A minibinder against bleomycin resistance protein

The target is a bacterial bleomycin resistance protein, which protects cells by sequestering the antibiotic.

Target sequence: MNASRMNPILPVSDLPHVVAVLTSILGRRATFVDGERWAQFDLGGGRLALAAGGAAEDGPALAVKVSRLDATVARLRADGYRVGDTGRGPHERSATVTVDGATGWSVVLYEPLEP

The starting design is a helical minibinder of 77 residues: MEREEARELVRDFLESVKEDGFPPAFAYPTPGGLEYMRELFRALGLSDEVSREFAAVSKDPRRVIEFLEAVLEAVEN

Structure prediction before any mutation:
Amino acid sequence: MNASRMNPILPVSDLPHVVAVLTSILGRRATFVDGERWAQFDLGGGRLALAAGGAAEDGPALAVKVSRLDATVARLRADGYRVGDTGRGPHERSATVTVDGATGWSVVLYEPLEP
Amino acid sequence: MEREEARELVRDFLESVKEDGFPPAFAYPTPGGLEYMRELFRALGLSDEVSREFAAVSKDPRRVIEFLEAVLEAVEN
């Protein structure tokens, strides 16, 4: 099993407001809030992320956790899909799949780095 | 906030880190995220020393997992 989680990432302009609206809808508080730049709600085995400011610049995304990032990227490219260069953050490697360029959202494949 | 709510939030965050690691925003912890956790720890009746200790480990998901497990064990009673 290559993929284990799907985590939507929604850009927002007013993080405190959106957190308050979602808190009212869901009947629970955000799992974590990092100032006015990020918040998350964890429900049903998934994580909804709200990104603001610089974190929002990549637009809407669906983050998908994969166990074999390089193999997944190679398979997608062999099947004819456009996948950007593999990037490396402090805690994960990732690659962005262009799914629907007209709507401006993407799939971000990520693989946590080994400790 | 209520103690039981704070305990549930800490547990949910712990499970989130175990499943997904850190979100990208957590790769460089800010005072806002540390303050959010401080509020949870204070609601659990824990001193500000716990918040300082969390800040010291906050950049390493494995250490965060171990830390939060210890916090939950300490407040189980």
């Amino acid at each position: 099993m290559n993929a284990s989680r799907m985590n939507p990432i929604l850009p927002v302009s007013d993080l405190p407001h959106v957190v308050a609206v979602l808190t009212s809808i869901l009947g629970r508080r955000a799992t974590f809030v990092d100032g006015e730049r990020w918040a998350q709600f964890d429900l049903g085995g998934g994580r909804l992320a709200l990104a603001a400011g610089g974190a929002a610049e990549d637009g809407p995304a669906l983050a998908v956790k994969v166990s074999r990032l390089d193999a997944t990227v190679a398979r997608l490219r062999a099947d004819g899909y456009r996948v950007g260069d593999t990037g490396r953050g402090p805690h994960e490697r990732s690659a962005t799949v262009t799914v629907d360029g007209a709507t401006g959202w993407s799939v971000v494949l990520y693989e946590p780095l080994e400790p | 906030m209520e103690r039981e709510e704070a305990r549930e939030l800490v547990r949910d965050f712990l499970e989130s880190v175990k499943e997904d690691g850190f979100p990208p925003a957590f790769a460089y912890p800010t005072p806002g995220g540390l303050e959010y956790m401080r509020e949870l720890f204070r609601a659990l009746g824990l001193s500000d020393e716990v918040s300082r200790e969390f800040a010291a480990v906050s950049k390493d998901p494995r250490r965060v997992i171990e830390f939060l497990e210890a916090v939950l064990e300490a407040v189980e009673n």

The site spans target strands and adjoining loops, mixing charged and aromatic side chains. Binder helix 1 runs past target Arg29, Arg28, Gln40 and Arg5. The following loop lies over target Trp38 and His91, and helix 2 meets target Phe32 and Asp34. All structures and outcomes here are computed, with each candidate judged by a score of its predicted interface and not by experiment.

The first candidate, F13E/R62M, is expected to be a far weaker binder than the start. Binder Phe13 originally rests against target Thr31 and Phe32, and binder Arg62 against target Pro115. The candidate cannot be placed reliably. Putting a charge against an aromatic ring is a plausible cause, though the edits are not tested separately.

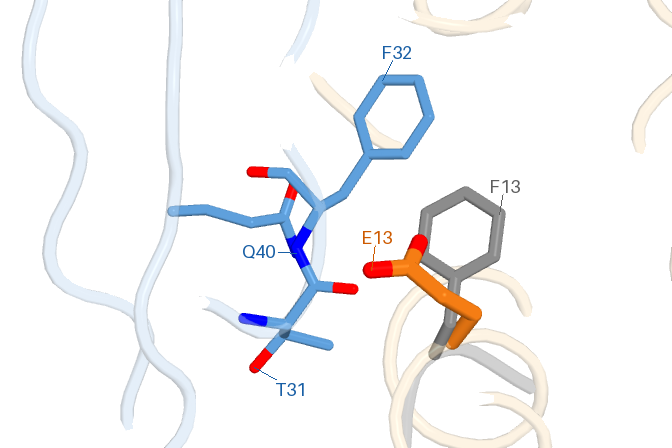
F13E overlaid on the earlier pose near target Thr31 and Phe32, with the old side chain gray, the new one orange and target residues blue. Dashes in these pictures mark polar contacts in a single prediction; a bond that most other predictions lack is treated as absent in the text.

With F22H/G33P, the modelled interface deteriorates sharply. In the start, binder Phe22 touches target His91, and the backbone of binder Gly33 hydrogen-bonds to target Asp34. Proline lacks an amide hydrogen and may forfeit that bond, but the new pose is too uncertain to tell.

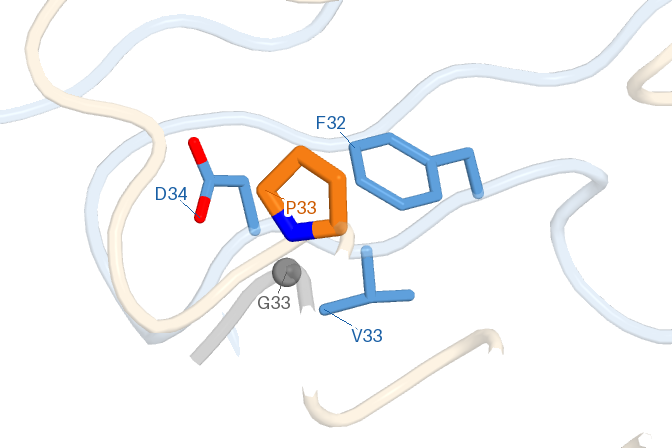
G33P overlaid on the earlier pose beside target Phe32, Val33 and Asp34.

Y36F/M37A is inferior to the start by the score. Both original helix 2 residues cover target Phe32, and the tyrosine also hydrogen-bonds to the backbone of target Ala30. No dependable pose emerges, perhaps because a hydroxyl and much nonpolar surface disappear together.

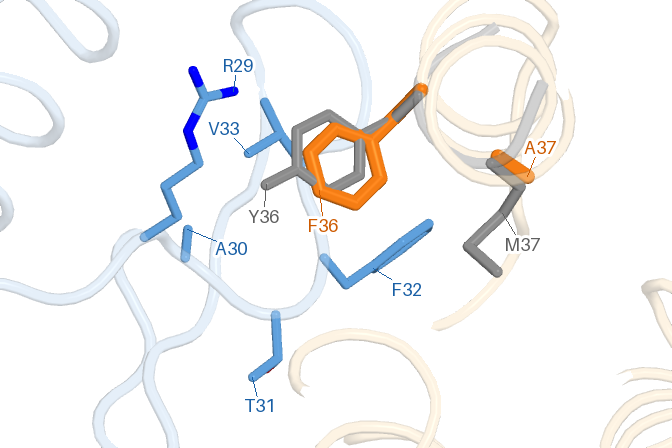
Y36F/M37A beside target Ala30, Phe32 and Val33.

E15R/F22Y/F26Y/S47P is expected to be a much stronger binder and becomes the running best. Binder Phe26 only grazes the target, whereas Tyr26 hydrogen-bonds to target Asp34 and nestles against target Trp38 and Ala55. Nearby, binder Pro24 moves from target Trp38 to Ala63 and Glu92. Of the other new binder residues, Tyr22 still meets target His91, Arg15 brushes target Gly45, and Pro47 makes no lasting contact. Tyr26, offering both a ring and a hydroxyl, is the likeliest contributor, but all four edits go forward together.

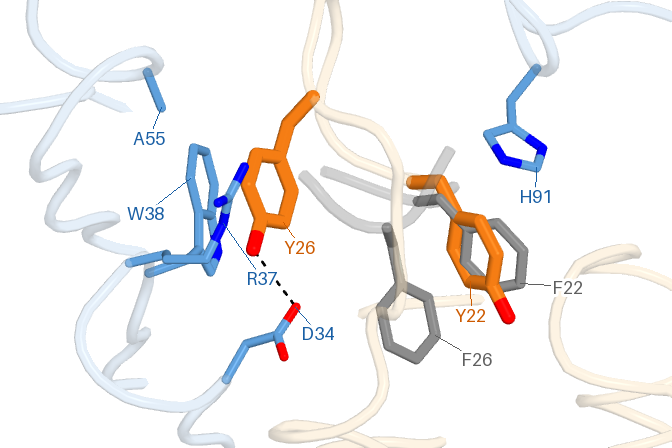
F26Y and F22Y near target Asp34, Trp38 and His91, with the old binder overlaid on the new pose.

L9Q/R15H is computed to be unfavorable against this new running best. Binder Gln9 keeps the leucine's contact with target Arg29 and adds a hydrogen bond to the backbone of target Ala30. However, binder His15 makes no steady contact, and binder Glu19 loses its salt bridge to target Arg5. A new hydrogen bond need not bring a net gain, since polar groups must give up water to form it.

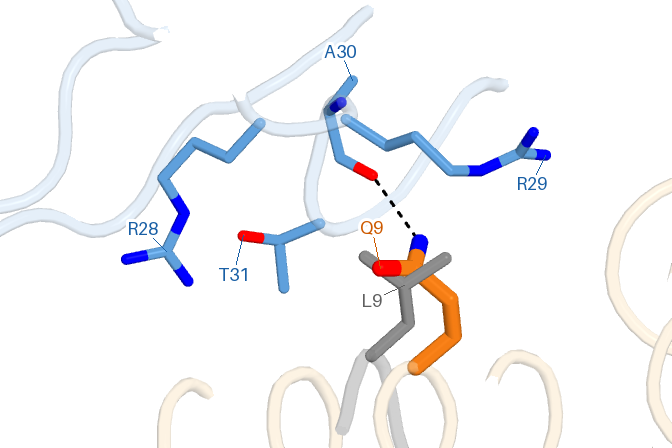
L9Q beside target Arg29 and Ala30.

D20P/A25L is far inferior by the score. Binder Asp20, at the end of helix 1, lies against target Arg47 and pairs with target Arg5. Proline retains a backbone bond to target Tyr110 and touches target Pro112, but cannot supply the charge. Binder Leu25 loses the alanine's backbone bond to target Glu92. The missing charge and a disturbed backbone may both contribute.

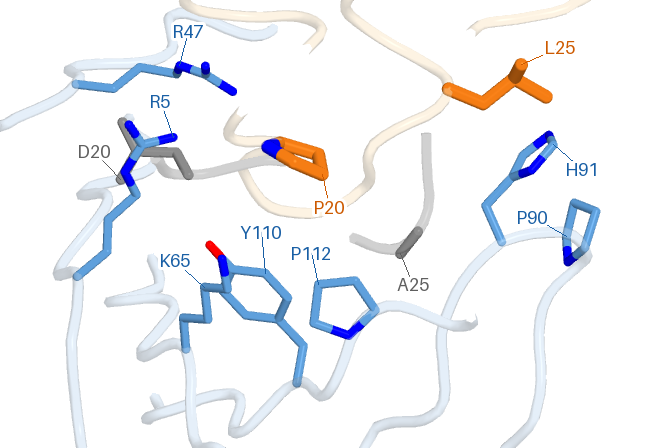
D20P/A25L with target Arg5, Arg47, Tyr110 and Pro112.

The modelled interface deteriorates greatly with E5Y/D12Y/Y28T/G32Y. In the running best, binder Glu5 and Asp12 form salt bridges with target Arg29 and Arg28, binder Tyr28 leans on target Phe32, and binder Gly32 skirts target Asp34. Removing two acids opposite arginines is probably costly, although the candidate has no trustworthy pose to inspect.

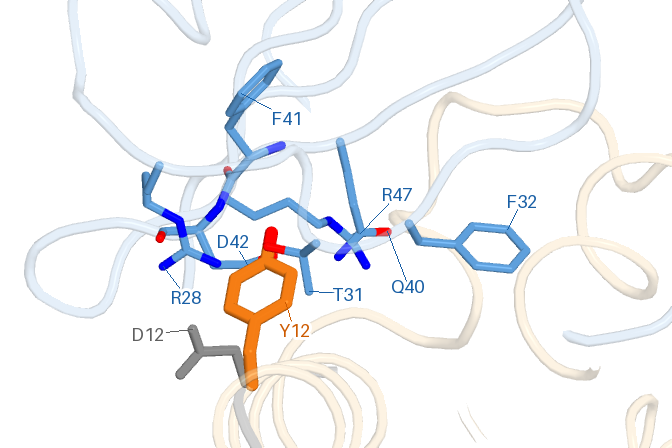
D12Y overlaid on the earlier pose near target Arg28, Thr31 and Asp42.

L9F/S16A is computed to be strongly unfavorable. It enlarges binder Leu9, which adjoins target Arg29, and removes the hydroxyl that links binder Ser16 to target Gln40 and Arg47. Either crowding or lost hydrogen bonds could explain why the prediction fails to settle on a binding mode.

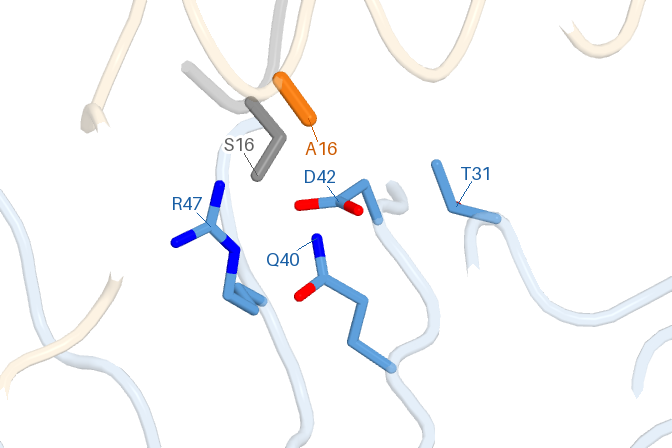
S16A among target Gln40, Asp42 and Arg47.

E5L/F13W/Y28F/G32S is expected to be a weaker binder. Binder Trp13 and Phe28 preserve contact with target Phe32, and binder Ser32 adds a hydrogen bond to target Asp34. Binder Leu5, however, gives up the salt bridge to target Arg29, and backbone bonds to target Asp34, His91 and Glu92 disappear. These losses seem to outweigh the gains.

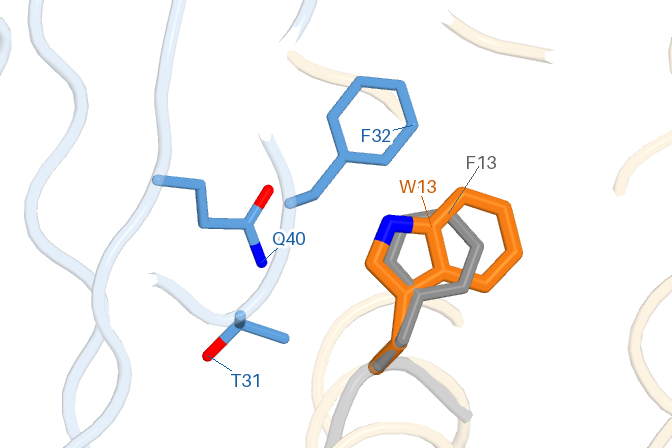
F13W beside target Thr31, Phe32 and Gln40.

With T30G/F67V, the modelled interface improves, and both edits join the running best. Binder Gly30 surrenders the threonine's side-chain contacts with target Asp34 but keeps the backbone bond, while binder Pro29 now reaches target Phe32. Glycine's flexibility may let the loop settle more comfortably. Binder position 67, in helix 4, has no steady target contact in either form, so any effect there is presumably indirect.

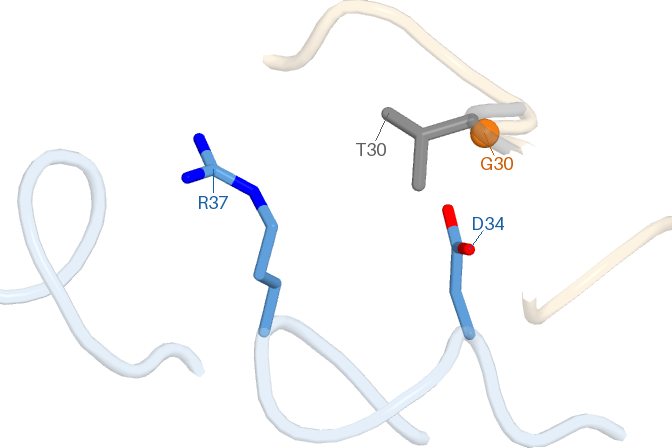
T30G beside target Asp34 and Arg37.

L9V/A27V is inferior by the score. The shorter binder Val9 trades contact with target Arg29 for Thr31, and binder position 27 shifts a glancing contact from target Pro90 to Arg37. Binder Pro24 also parts from target Ile9. Valine's poor fit to helices may add to the cost at position 9.

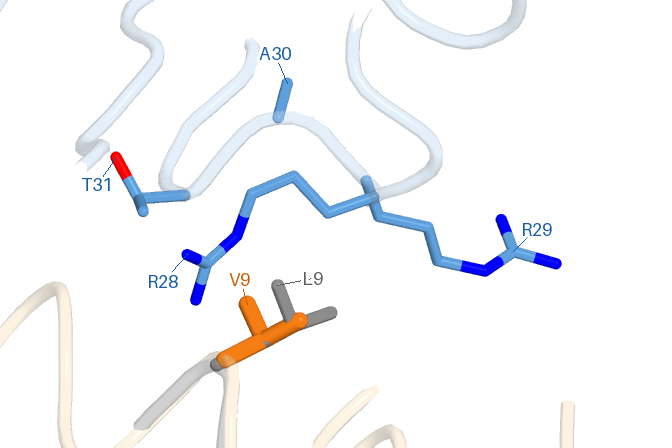
L9V near target Arg29 and Thr31.

E5Y/D12H is expected to be a much weaker binder. Binder Tyr5 stays against target Arg29 and gains a hydrogen bond to its backbone, but binder His12 replaces the salt bridge to target Arg28 with only faint contact. This suggests that the acid at position 12 matters, though it is never edited alone.

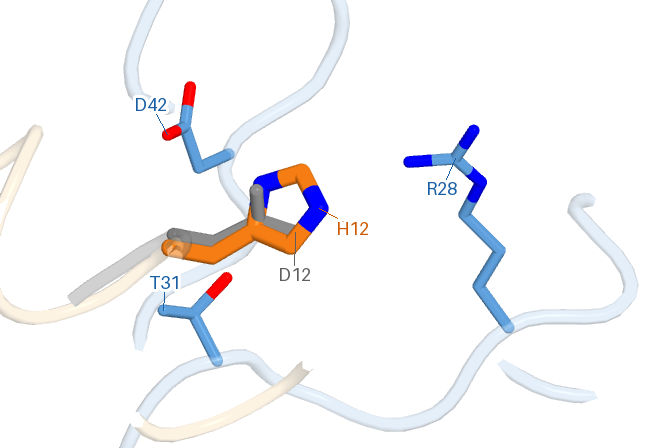
D12H near target Arg28, Thr31 and Asp42.

P23Y/A25L is superior by the score and becomes the running best. Binder Pro23 touches target Trp38 and Arg47. Tyrosine keeps both, extends to target Asn7, Ile9, Gln40, Leu48 and Ala49, and hydrogen-bonds to the backbones of target Pro8 and Ala49, apparently filling a pocket with polar anchors. Binder Leu25 finds nonpolar partners in target Ile9 and Val108, where alanine had none, and binder Asp20 exchanges its salt bridge to target Arg5 for one to Arg47. A25L made no steady contact when paired with D20P, so its value probably depends on the surrounding loop.

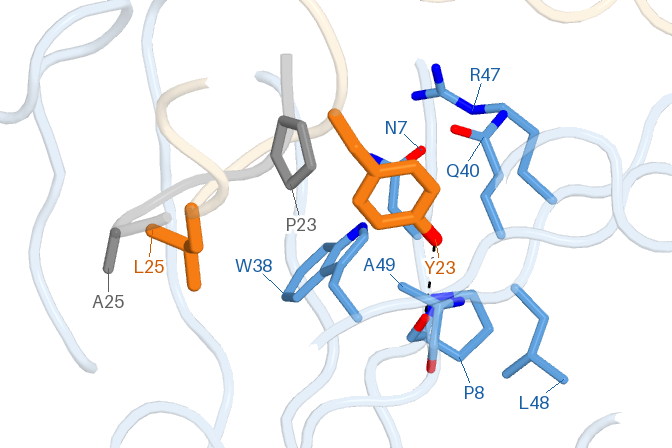
P23Y/A25L with target Asn7, Pro8, Trp38, Arg47 and Ala49.

Y26L/A27R is computed to be unfavorable. Binder Leu26 touches target Arg37 and Ala55 but loses the tyrosine's contacts with target Phe32 and Trp38 and its hydrogen bond to Asp34. Binder Arg27 engages target Pro90 and His91 just as alanine does, which points to position 26 as the likelier cause.

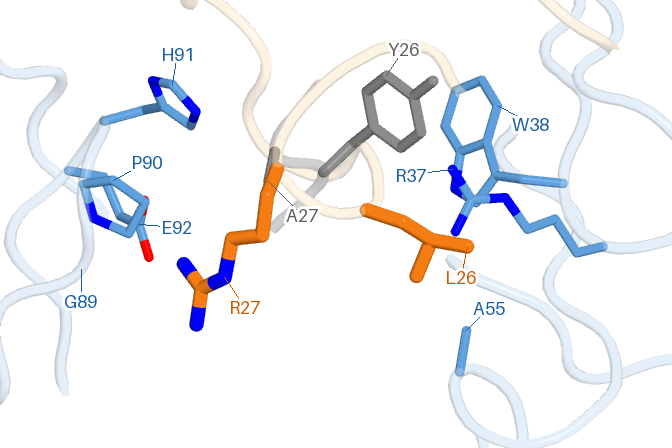
Y26L/A27R with target Arg37, Trp38, Ala55, Pro90 and His91.

Under E19A/Y26R/G32S/R62H, the modelled interface deteriorates severely. Binder Ala19 cannot form the salt bridge to target Arg5. Binder Arg26 leaves the tyrosine's place among target Phe32, Asp34 and Trp38, making no salt bridge to the acid despite its opposite charge. Binder Ser32 remains marginal, and binder His62 sits more firmly on target Pro115, which appears to be little compensation.

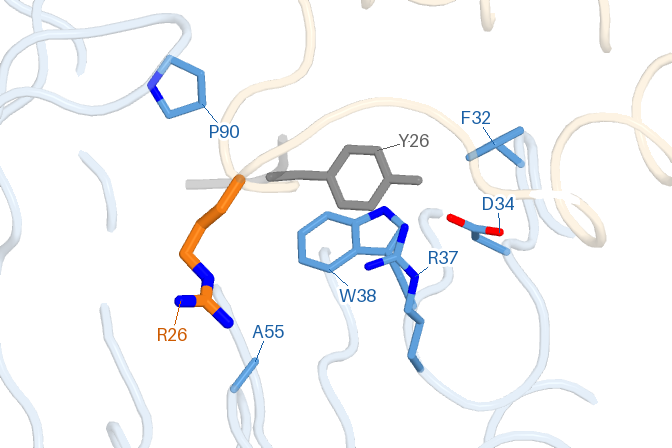
Y26R near target Phe32, Asp34 and Trp38.

S16A/E19Q/Y23L/P29F is far inferior to the running best by the score. Binder Leu23 touches only target Phe32, abandoning the tyrosine's pocket, and binder Ala16 loses the hydrogen bonds to target Gln40 and Arg47. Binder Gln19 reduces the salt bridge with target Arg5 to a hydrogen bond, while binder Phe29 meets target Phe32 as proline does. The vacated pocket is the most conspicuous change, but its share of the loss is unknown.

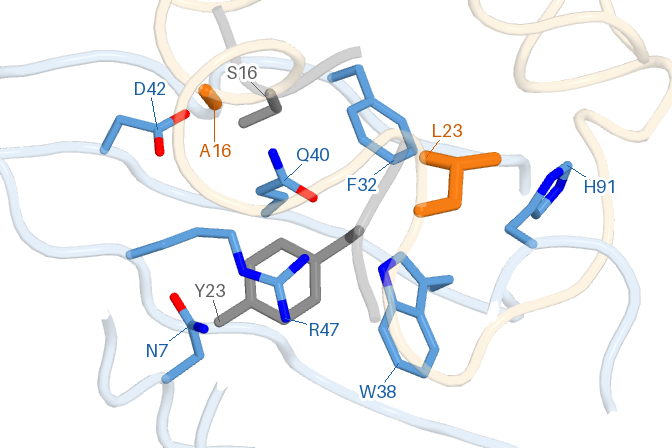
Y23L and S16A with target Asn7, Phe32, Trp38, Gln40 and Arg47.

The best design overall carries E15R/F22Y/P23Y/A25L/F26Y/T30G/S47P/F67V. Its interface is predicted with confidence, and it is expected to be a far stronger binder than the start.

Final sequence: MEREEARELVRDFLRSVKEDGYYPLYAYPGPGGLEYMRELFRALGLPDEVSREFAAVSKDPRRVIEVLEAVLEAVEN

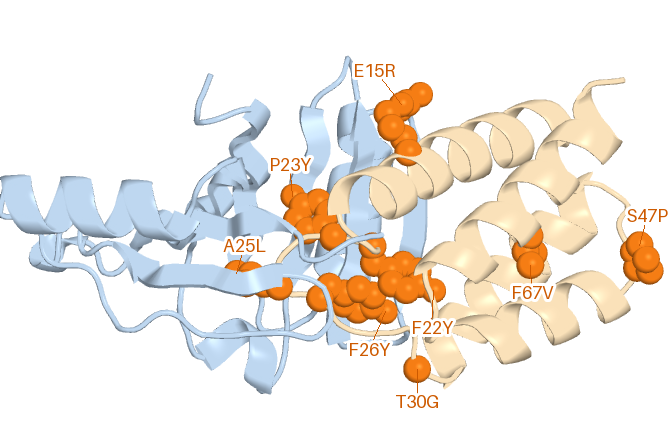
The final complex, with the target pale blue, the binder pale orange and side chains that differ from the start as orange spheres.

Against this target, the predictions favor a binder loop whose side chains combine packing with hydrogen bonding. Binder Tyr23 reaches the backbones of target Pro8 and Ala49, and binder Tyr26 joins target Asp34 beside Phe32 and Trp38. Nonpolar Leu25 and flexible Gly30 accompany them in the binder, although every gain comes from combined edits.

Along helix 1, the predictions favor acids at binder positions 12, 19 and 20, facing target Arg28, Arg5, Arg47 and Lys65, together with a small hydroxyl at 16 and the original Glu5 and Leu9 beside target Arg29. They also favor keeping binder Phe13, Tyr36 and Met37 around target Phe32. The changes to avoid, judging from the combinations tried, are neutralizing those acids, replacing binder Tyr23 or Tyr26 with nonaromatic residues, charging or trimming the cover over target Phe32, and placing proline at binder position 20 or 33.